Researcher: The target is a bacterial ferrous iron transporter FeoA-like domain-containing protein.

Target sequence: MMPLSMANIGEKVVIKRINGRDEIKIHLAELGFIPDSEVMIVNKVGKNFILQVKESRIAIDNSMANRIMI

Starting minibinder: SEQEKKDAEKVTGLIMIELQKGLKELNGSDEDMAIFERRMERLEERVKGLKISKKELERMKREFREAFEKELEEARAQ

Predicted complex (target, then binder):
């Protein structure tokens, strides 16, 4: 199990777990980051990520990417 | 310095917020880029009090602009 920040650009991965307090988990879930969801990194900007989650493009920082386990 | 690192992280966070707004509203039109650029201009005013060099700020803005432009081009190609 590794953080999303270690995934390759263009690689579809499946979320196993979200680390953090309930508020962080709720925030990430509202963006579509929940267990068993598919996500892909489409671009990296510095230490930040643009992700594809279903039909949406979502930008998250490195701290949040490290909370998403794949 | 430590304060400069913290201020750079704060600026990055602010740019990420504006980037997310742009991605959500992206529709593949020429207005998409103009709106993004306007958001970046307003962001400069919000960060004037932070310890970030003009060169560093311009580099950050360029990196995020290029990322947004790539997403716009992909949206137009669909």
């Amino acid at each position: 199990m590794m953080p999303l920040s270690m995934a390759n650009i263009g690689e579809k991965v499946v979320i196993k777990r979200i680390n953090g307090r309930d508020e962080i988990k709720i925030h990430l879930a509202e963006l579509g980051f929940i267990p068993d969801s598919e996500v892909m990194i489409v671009n990296k900007v510095g230490k930040n990520f643009i992700l594809q989650v279903k039909e949406s493009r979502i930008a998250i920082d490195n701290s949040m990417a490290n909370r998403i386990m794949i | 310095s430590e304060q400069e690192k913290k201020d750079a992280e704060k600026v990055t966070g602010l740019i990420m917020i504006e980037l997310q707004k742009g991605l959500k509203e992206l529709n593949g039109s020429d207005e998409d880029m103009a709106i993004f650029e306007r958001r970046m201009e307003r962001l400069e005013e919000r960060v004037k009090g932070l310890k970030i060099s003009k060169k560093e700020l311009e580099r950050m803005k360029r990196e995020f602009r290029e990322a947004f432009e790539k997403e716009l081009e992909e949206a137009r190609a669909q």

Modeller: The structures and binding effects, however plausible, are computed rather than measured.

Researcher: The binder's Ser1 sits in a loop, with no lasting target contact. Is the S1G mutant predicted to bind worse than the starting design?

Modeller: No, about the same. Gly1 also stays clear of the interface, so the start remains our working design.

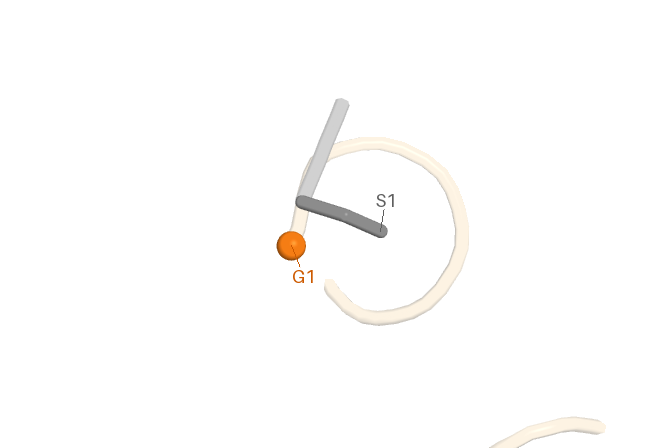
S1G, with the old side chain gray and the new orange; target residues, otherwise blue, are too distant to draw. Here and below, any dashes link polar atoms that lie close in one sampled model; the description keeps to bonds found in a majority of the models.

Researcher: Met16, in the binder's first helix, rests against target Asn48, Ala59 and Ile60. Does M16Y improve predicted binding?

Modeller: No, it declines sharply. The mutant has no reliable placement on the target, perhaps because a rigid aromatic ring is too bulky here.

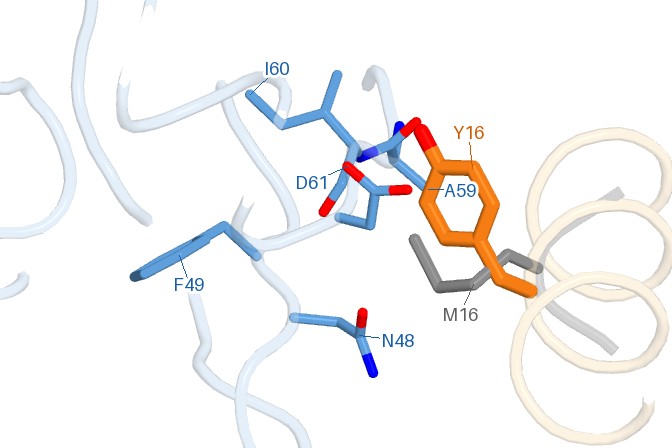
M16Y laid onto the earlier design's pose, with target Asn48, Ala59 and Ile60.

Researcher: Does M16S, replacing that same methionine, leave the target more firmly bound in the predictions?

Modeller: No, far less firmly, and no convincing complex emerges. Serine is probably too small and polar to fill methionine's space.

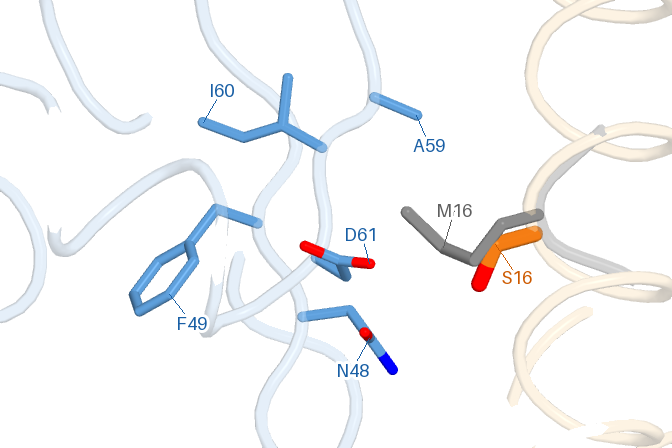
M16S laid onto the earlier design's pose, with target Asn48, Ala59 and Ile60.

Researcher: Would M16I, at the same spot, be expected to bind more weakly than the working design, or more strongly?

Modeller: More strongly, most likely, and it is carried forward. Ile16 still meets target Asn48, Ala59 and Ile60. Similar in size to methionine but less flexible, it may lose less freedom on binding.

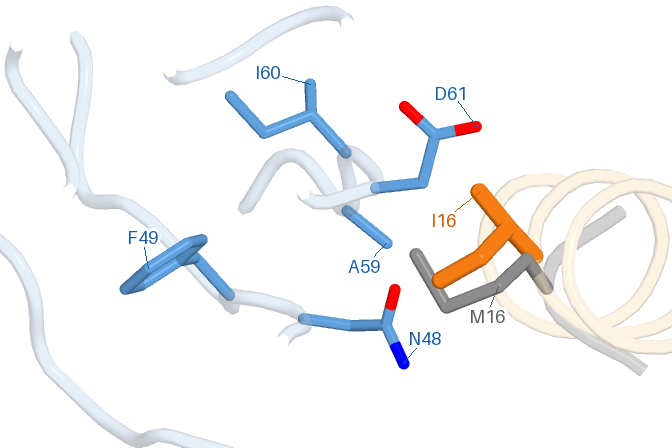
M16I beside target Asn48, Ala59 and Ile60.

Researcher: The binder's neighbouring Ile15 has no consistent target contact. Does I15L bring stronger predicted binding?

Modeller: Yes, much stronger, so it joins M16I in the working design. Leu15 makes no lasting contact either, so the contacts don't explain the gain. Leucine generally suits helices better and might steady this one.

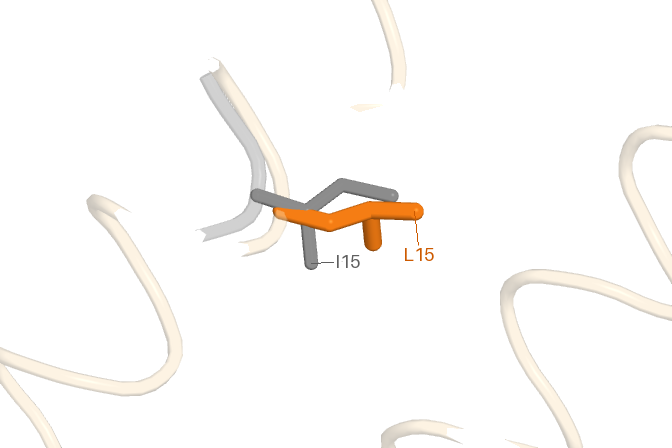
I15L, with no target residue near enough to draw.

Researcher: Glu71, in the binder's third helix, lies against target Ile50 and forms a salt bridge with target Arg57. Is E71P a worse binder in the predictions?

Modeller: Yes, far worse, with no dependable bound arrangement. Proline removes the negative charge and, lacking a backbone amide hydrogen, probably disrupts the helix too.

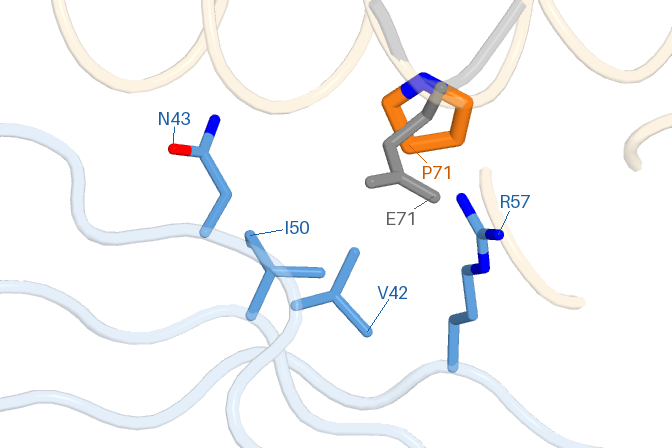
E71P with target Val42, Asn43, Ile50 and Arg57.

Researcher: Phe64, on that same binder helix, contacts target Val45. Does F64W improve modelled binding?

Modeller: No, it falls steeply. Trp64 reaches target Val45 and Asn48, but binder Leu23 loses target Ile50. The larger ring may shift the binder, gaining local contact at the expense of the overall fit.

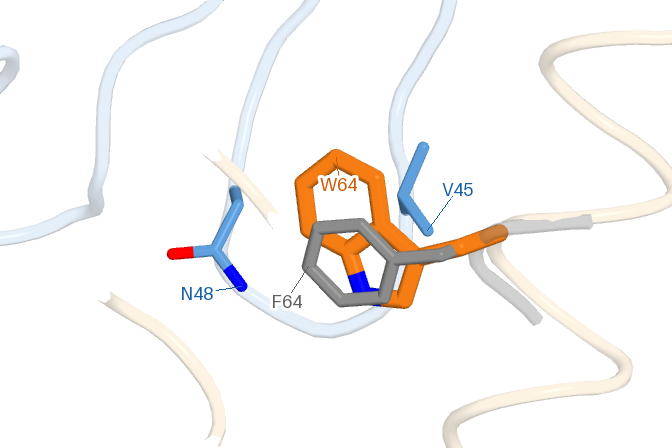
F64W beside target Val45 and Asn48.

Researcher: Lys70, also in the binder's third helix, only grazes target Val42 and Asn43. Is K70Y predicted to hold the target more firmly?

Modeller: No, much less firmly. Tyr70 just brushes target Asn43, and such faint contacts don't account for so large a loss.

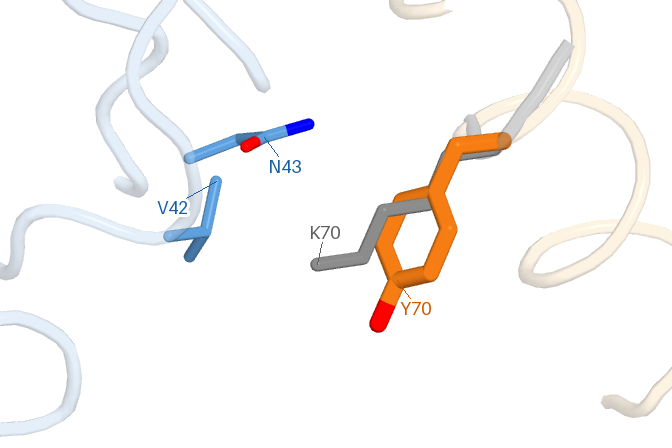
K70Y beside target Val42 and Asn43.

Researcher: Thr12, in the binder's first helix, lightly touches target Asn48. Would T12V make predicted binding weaker or stronger?

Modeller: Much weaker. Val12 also skims Asn48, while binder Ile16 loses target Ala59. Valine has a methyl in place of threonine's hydroxyl, so that polar group may help seat the helix.

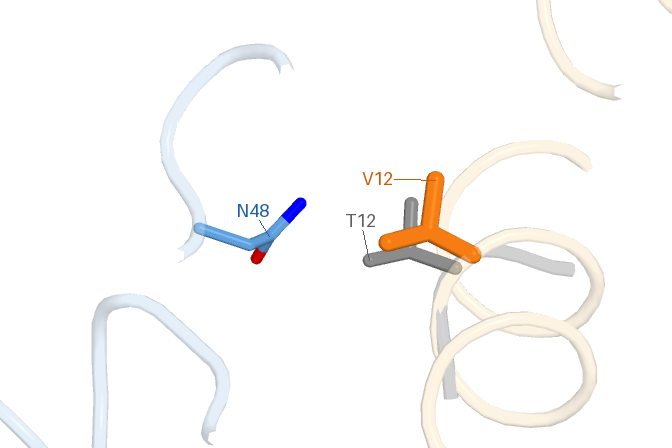
T12V beside target Asn48.

Researcher: Further along that helix, binder Leu23 leans on target Ile50 and Arg57. Does L23H bring stronger computed binding?

Modeller: No, binding weakens greatly, and the binder's placement becomes uncertain. Histidine's polar ring is probably a poor match for Ile50 and the hydrocarbon stretch of Arg57.

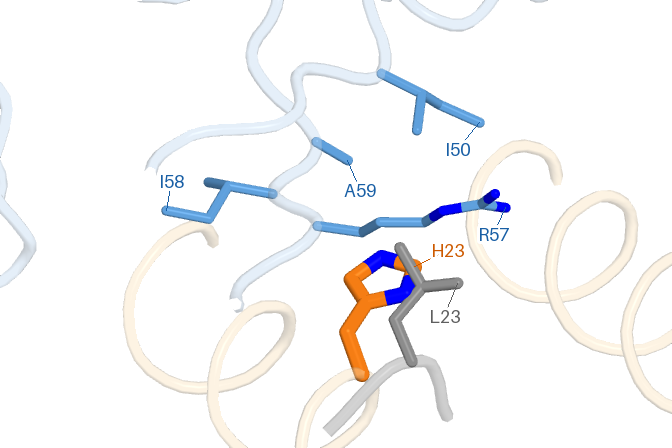
L23H with target Ile50, Arg57, Ile58 and Ala59.

Researcher: Gln20, in the binder's first helix, touches target Ile58 and hydrogen-bonds to the backbone of target Ala59. Is Q20N predicted to bind worse than the working design?

Modeller: No, better, and it is kept alongside I15L and M16I. Asn20 preserves the hydrogen bond and now nestles against Ala59, while binder Leu23 trades target Ile50 for Ile58. The shorter amide may let the helix sit more snugly against this target strand.

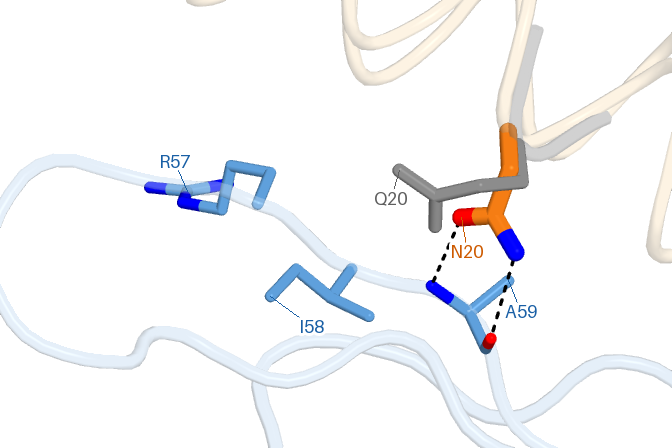
Q20N beside target Arg57, Ile58 and Ala59.

Researcher: Binder Phe64 still rests on target Val45. Does F64L improve predicted binding over this working design?

Modeller: No, it declines sharply. Leu64 misses Val45 and only grazes target Asn48. Binder Glu63, Ala67 and Lys70 pick up target Val45, Ile50 and Asn43 respectively, but binder Leu19 loses Ile50. With tryptophan also faring badly, the site seems to need phenylalanine's size and shape.

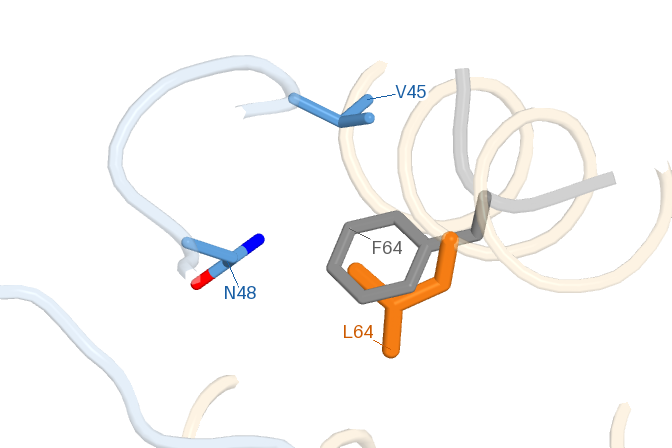
F64L beside target Val45 and Asn48.

Researcher: Ala67, in the binder's third helix, also meets target Val45. Is A67W expected to grip the target more firmly?

Modeller: No, far less firmly. No credible complex forms, suggesting that the helix lies too close to the target here to admit tryptophan.

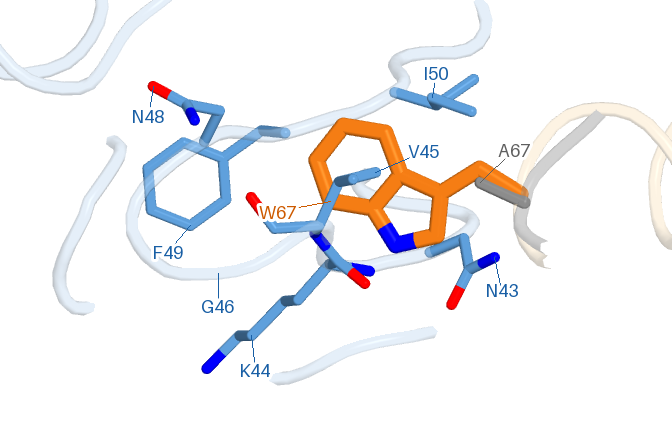
A67W laid onto the earlier design's pose, with target Asn43, Val45, Asn48 and Ile50.

Researcher: Binder Leu23 now sits against target Ile58. Would L23Y be expected to bind more weakly or more strongly?

Modeller: More weakly, most likely. Tyr23 contacts target Ile50 and Arg57, and binder Glu71 adds packing against Arg57. However, binder Ile16, Leu19 and Ala67 lose target Ile60, Ile50 and Val45 respectively. The ring seems to fit only by loosening other parts of the interface.

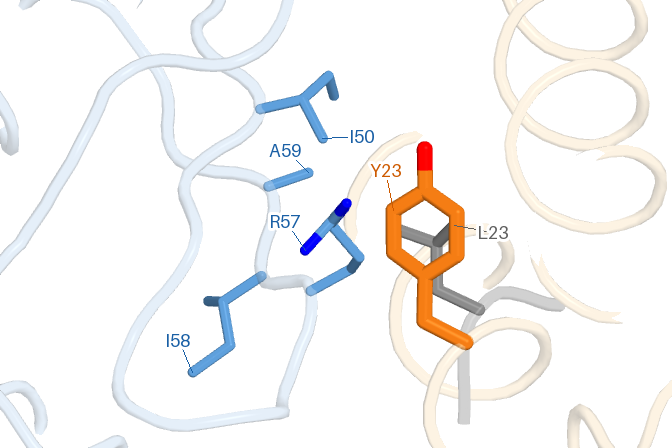
L23Y with target Ile50, Arg57, Ile58 and Ala59.

Researcher: E71D shortens the binder glutamate that touches target Ile50 and pairs with Arg57. Does stronger predicted binding result?

Modeller: No, binding weakens. Asp71 keeps the salt bridge and lies against Arg57, but no longer reaches Ile50. Glutamate's extra carbon appears to matter along with its charge.

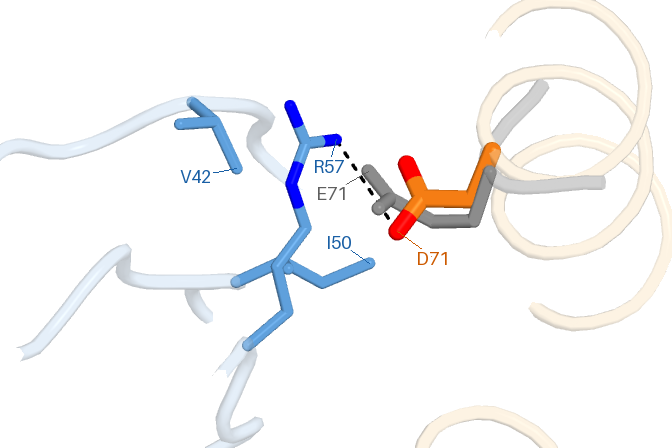
E71D with target Val42, Ile50 and Arg57.

Researcher: Binder Asn20 touches target Ala59 and hydrogen-bonds to its backbone. Is N20L modelled as a worse binder?

Modeller: Yes, far worse, with no trustworthy bound position. Leucine is similar in size, but its side chain cannot hydrogen-bond, probably leaving a polar group of the target's backbone without a partner.

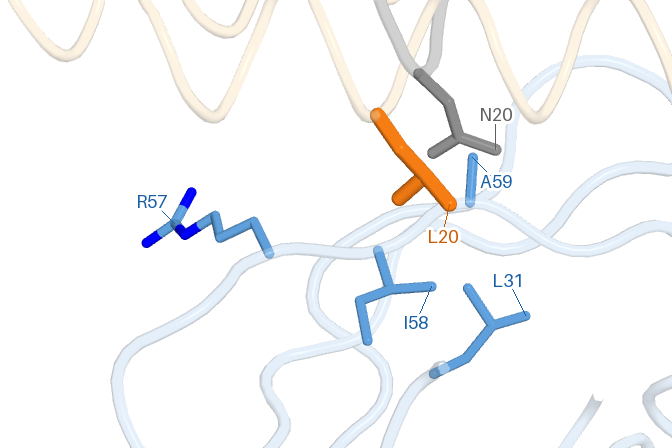
N20L with target Leu31, Arg57, Ile58 and Ala59.

Researcher: Does L23S, replacing the binder leucine against target Ile58, improve computed binding?

Modeller: No, it drops heavily, and the binder finds no settled placement. Serine offers little nonpolar surface. Taken with histidine and tyrosine, it suggests this position prefers a medium-sized aliphatic side chain.

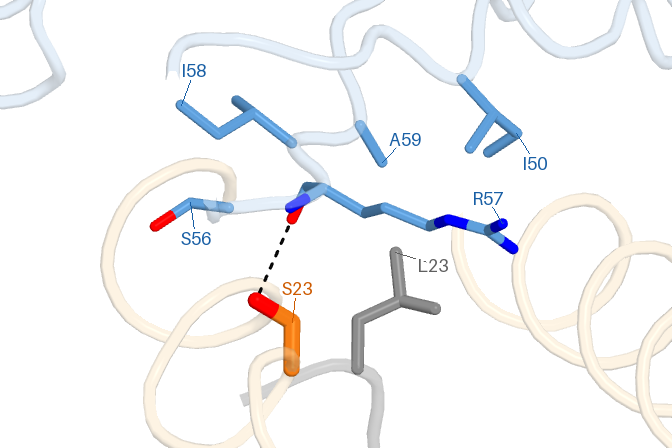
L23S with target Ile50, Arg57, Ile58 and Ala59.

Researcher: Binder Ile16 now contacts target Asn48, Ala59, Ile60 and Asp61. Does restoring methionine with I16M give a firmer predicted hold?

Modeller: No, a less firm one. Met16 touches the same residues, so the contacts alone don't explain it, but the preference for isoleucine persists with Leu15 and Asn20 in the binder.

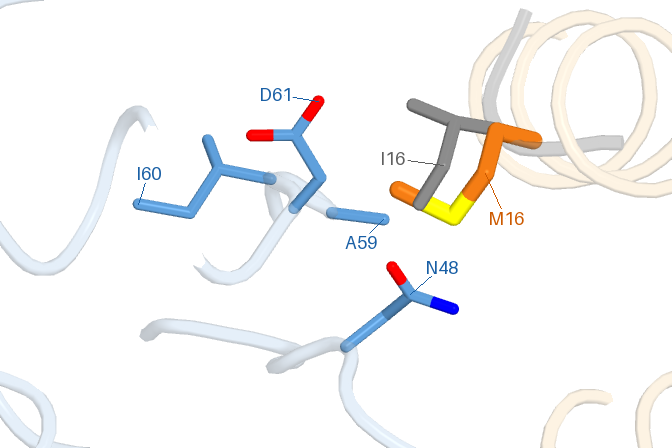
I16M with target Asn48, Ala59, Ile60 and Asp61.

Researcher: E71G removes the binder side chain that meets target Ile50 and Arg57. Would predicted binding be weaker or stronger?

Modeller: Much weaker, with no well-defined complex. Glycine supplies neither packing nor charge and may loosen the helix. That fits the milder loss with aspartate, which retains the salt bridge.

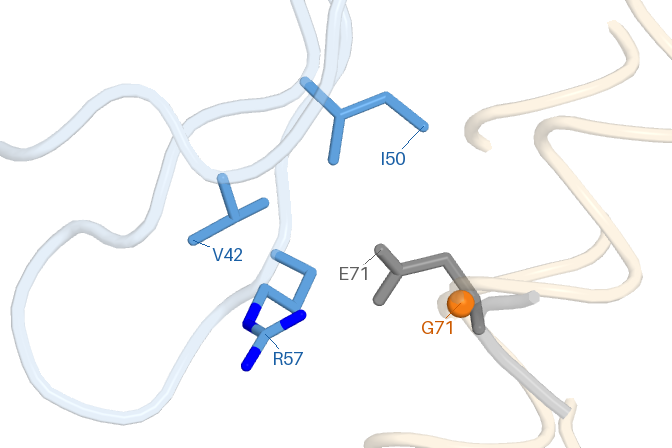
E71G laid onto the earlier design's pose, with target Val42, Ile50 and Arg57.

Researcher: Which design comes out best overall?

Modeller: The one with the substitutions I15L+M16I+Q20N. It is predicted to bind far better than the start, and its interface is modelled with confidence.

Final sequence: SEQEKKDAEKVTGLLIIELNKGLKELNGSDEDMAIFERRMERLEERVKGLKISKKELERMKREFREAFEKELEEARAQ

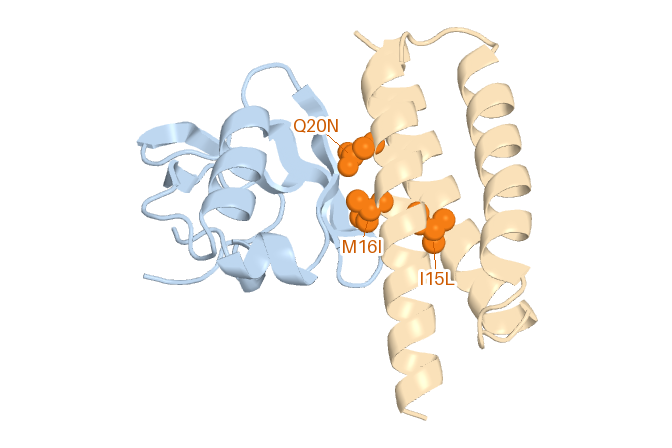
The whole final complex, with the target pale blue, the binder pale orange and the side chains that differ from the start as orange spheres.

Researcher: What does this target want from a binder?

Modeller: The predictions favor two helices fitted closely against the nonpolar residues of its strands, anchored by a backbone hydrogen bond and salt bridges.

On the binder's first helix, they favor medium-sized aliphatic side chains: Ile16 against target Asn48, Ala59, Ile60 and Asp61, Leu19 against target Ile50 and Ala59, and Leu23 against target Ile58. Position 20 does best with a short amide, asparagine, bonding to the backbone of target Ala59. Binder Leu15 and Thr12 are preferred despite little or no direct contact.

On the third helix, they favor Phe64 and a small Ala67 against target Val45, and Glu71, long enough to touch target Ile50 while pairing with Arg57. Binder Glu74 shares that arginine, though its role, like Leu19's, rests on modelled contacts alone.

They disfavor large rings at binder positions 16, 23, 67 and 70, serine at 16 or 23, histidine at 23, and either tryptophan or leucine at 64. They also count against losing the amide at 20, and against shortening the acid at 71 or replacing it with a helix breaker.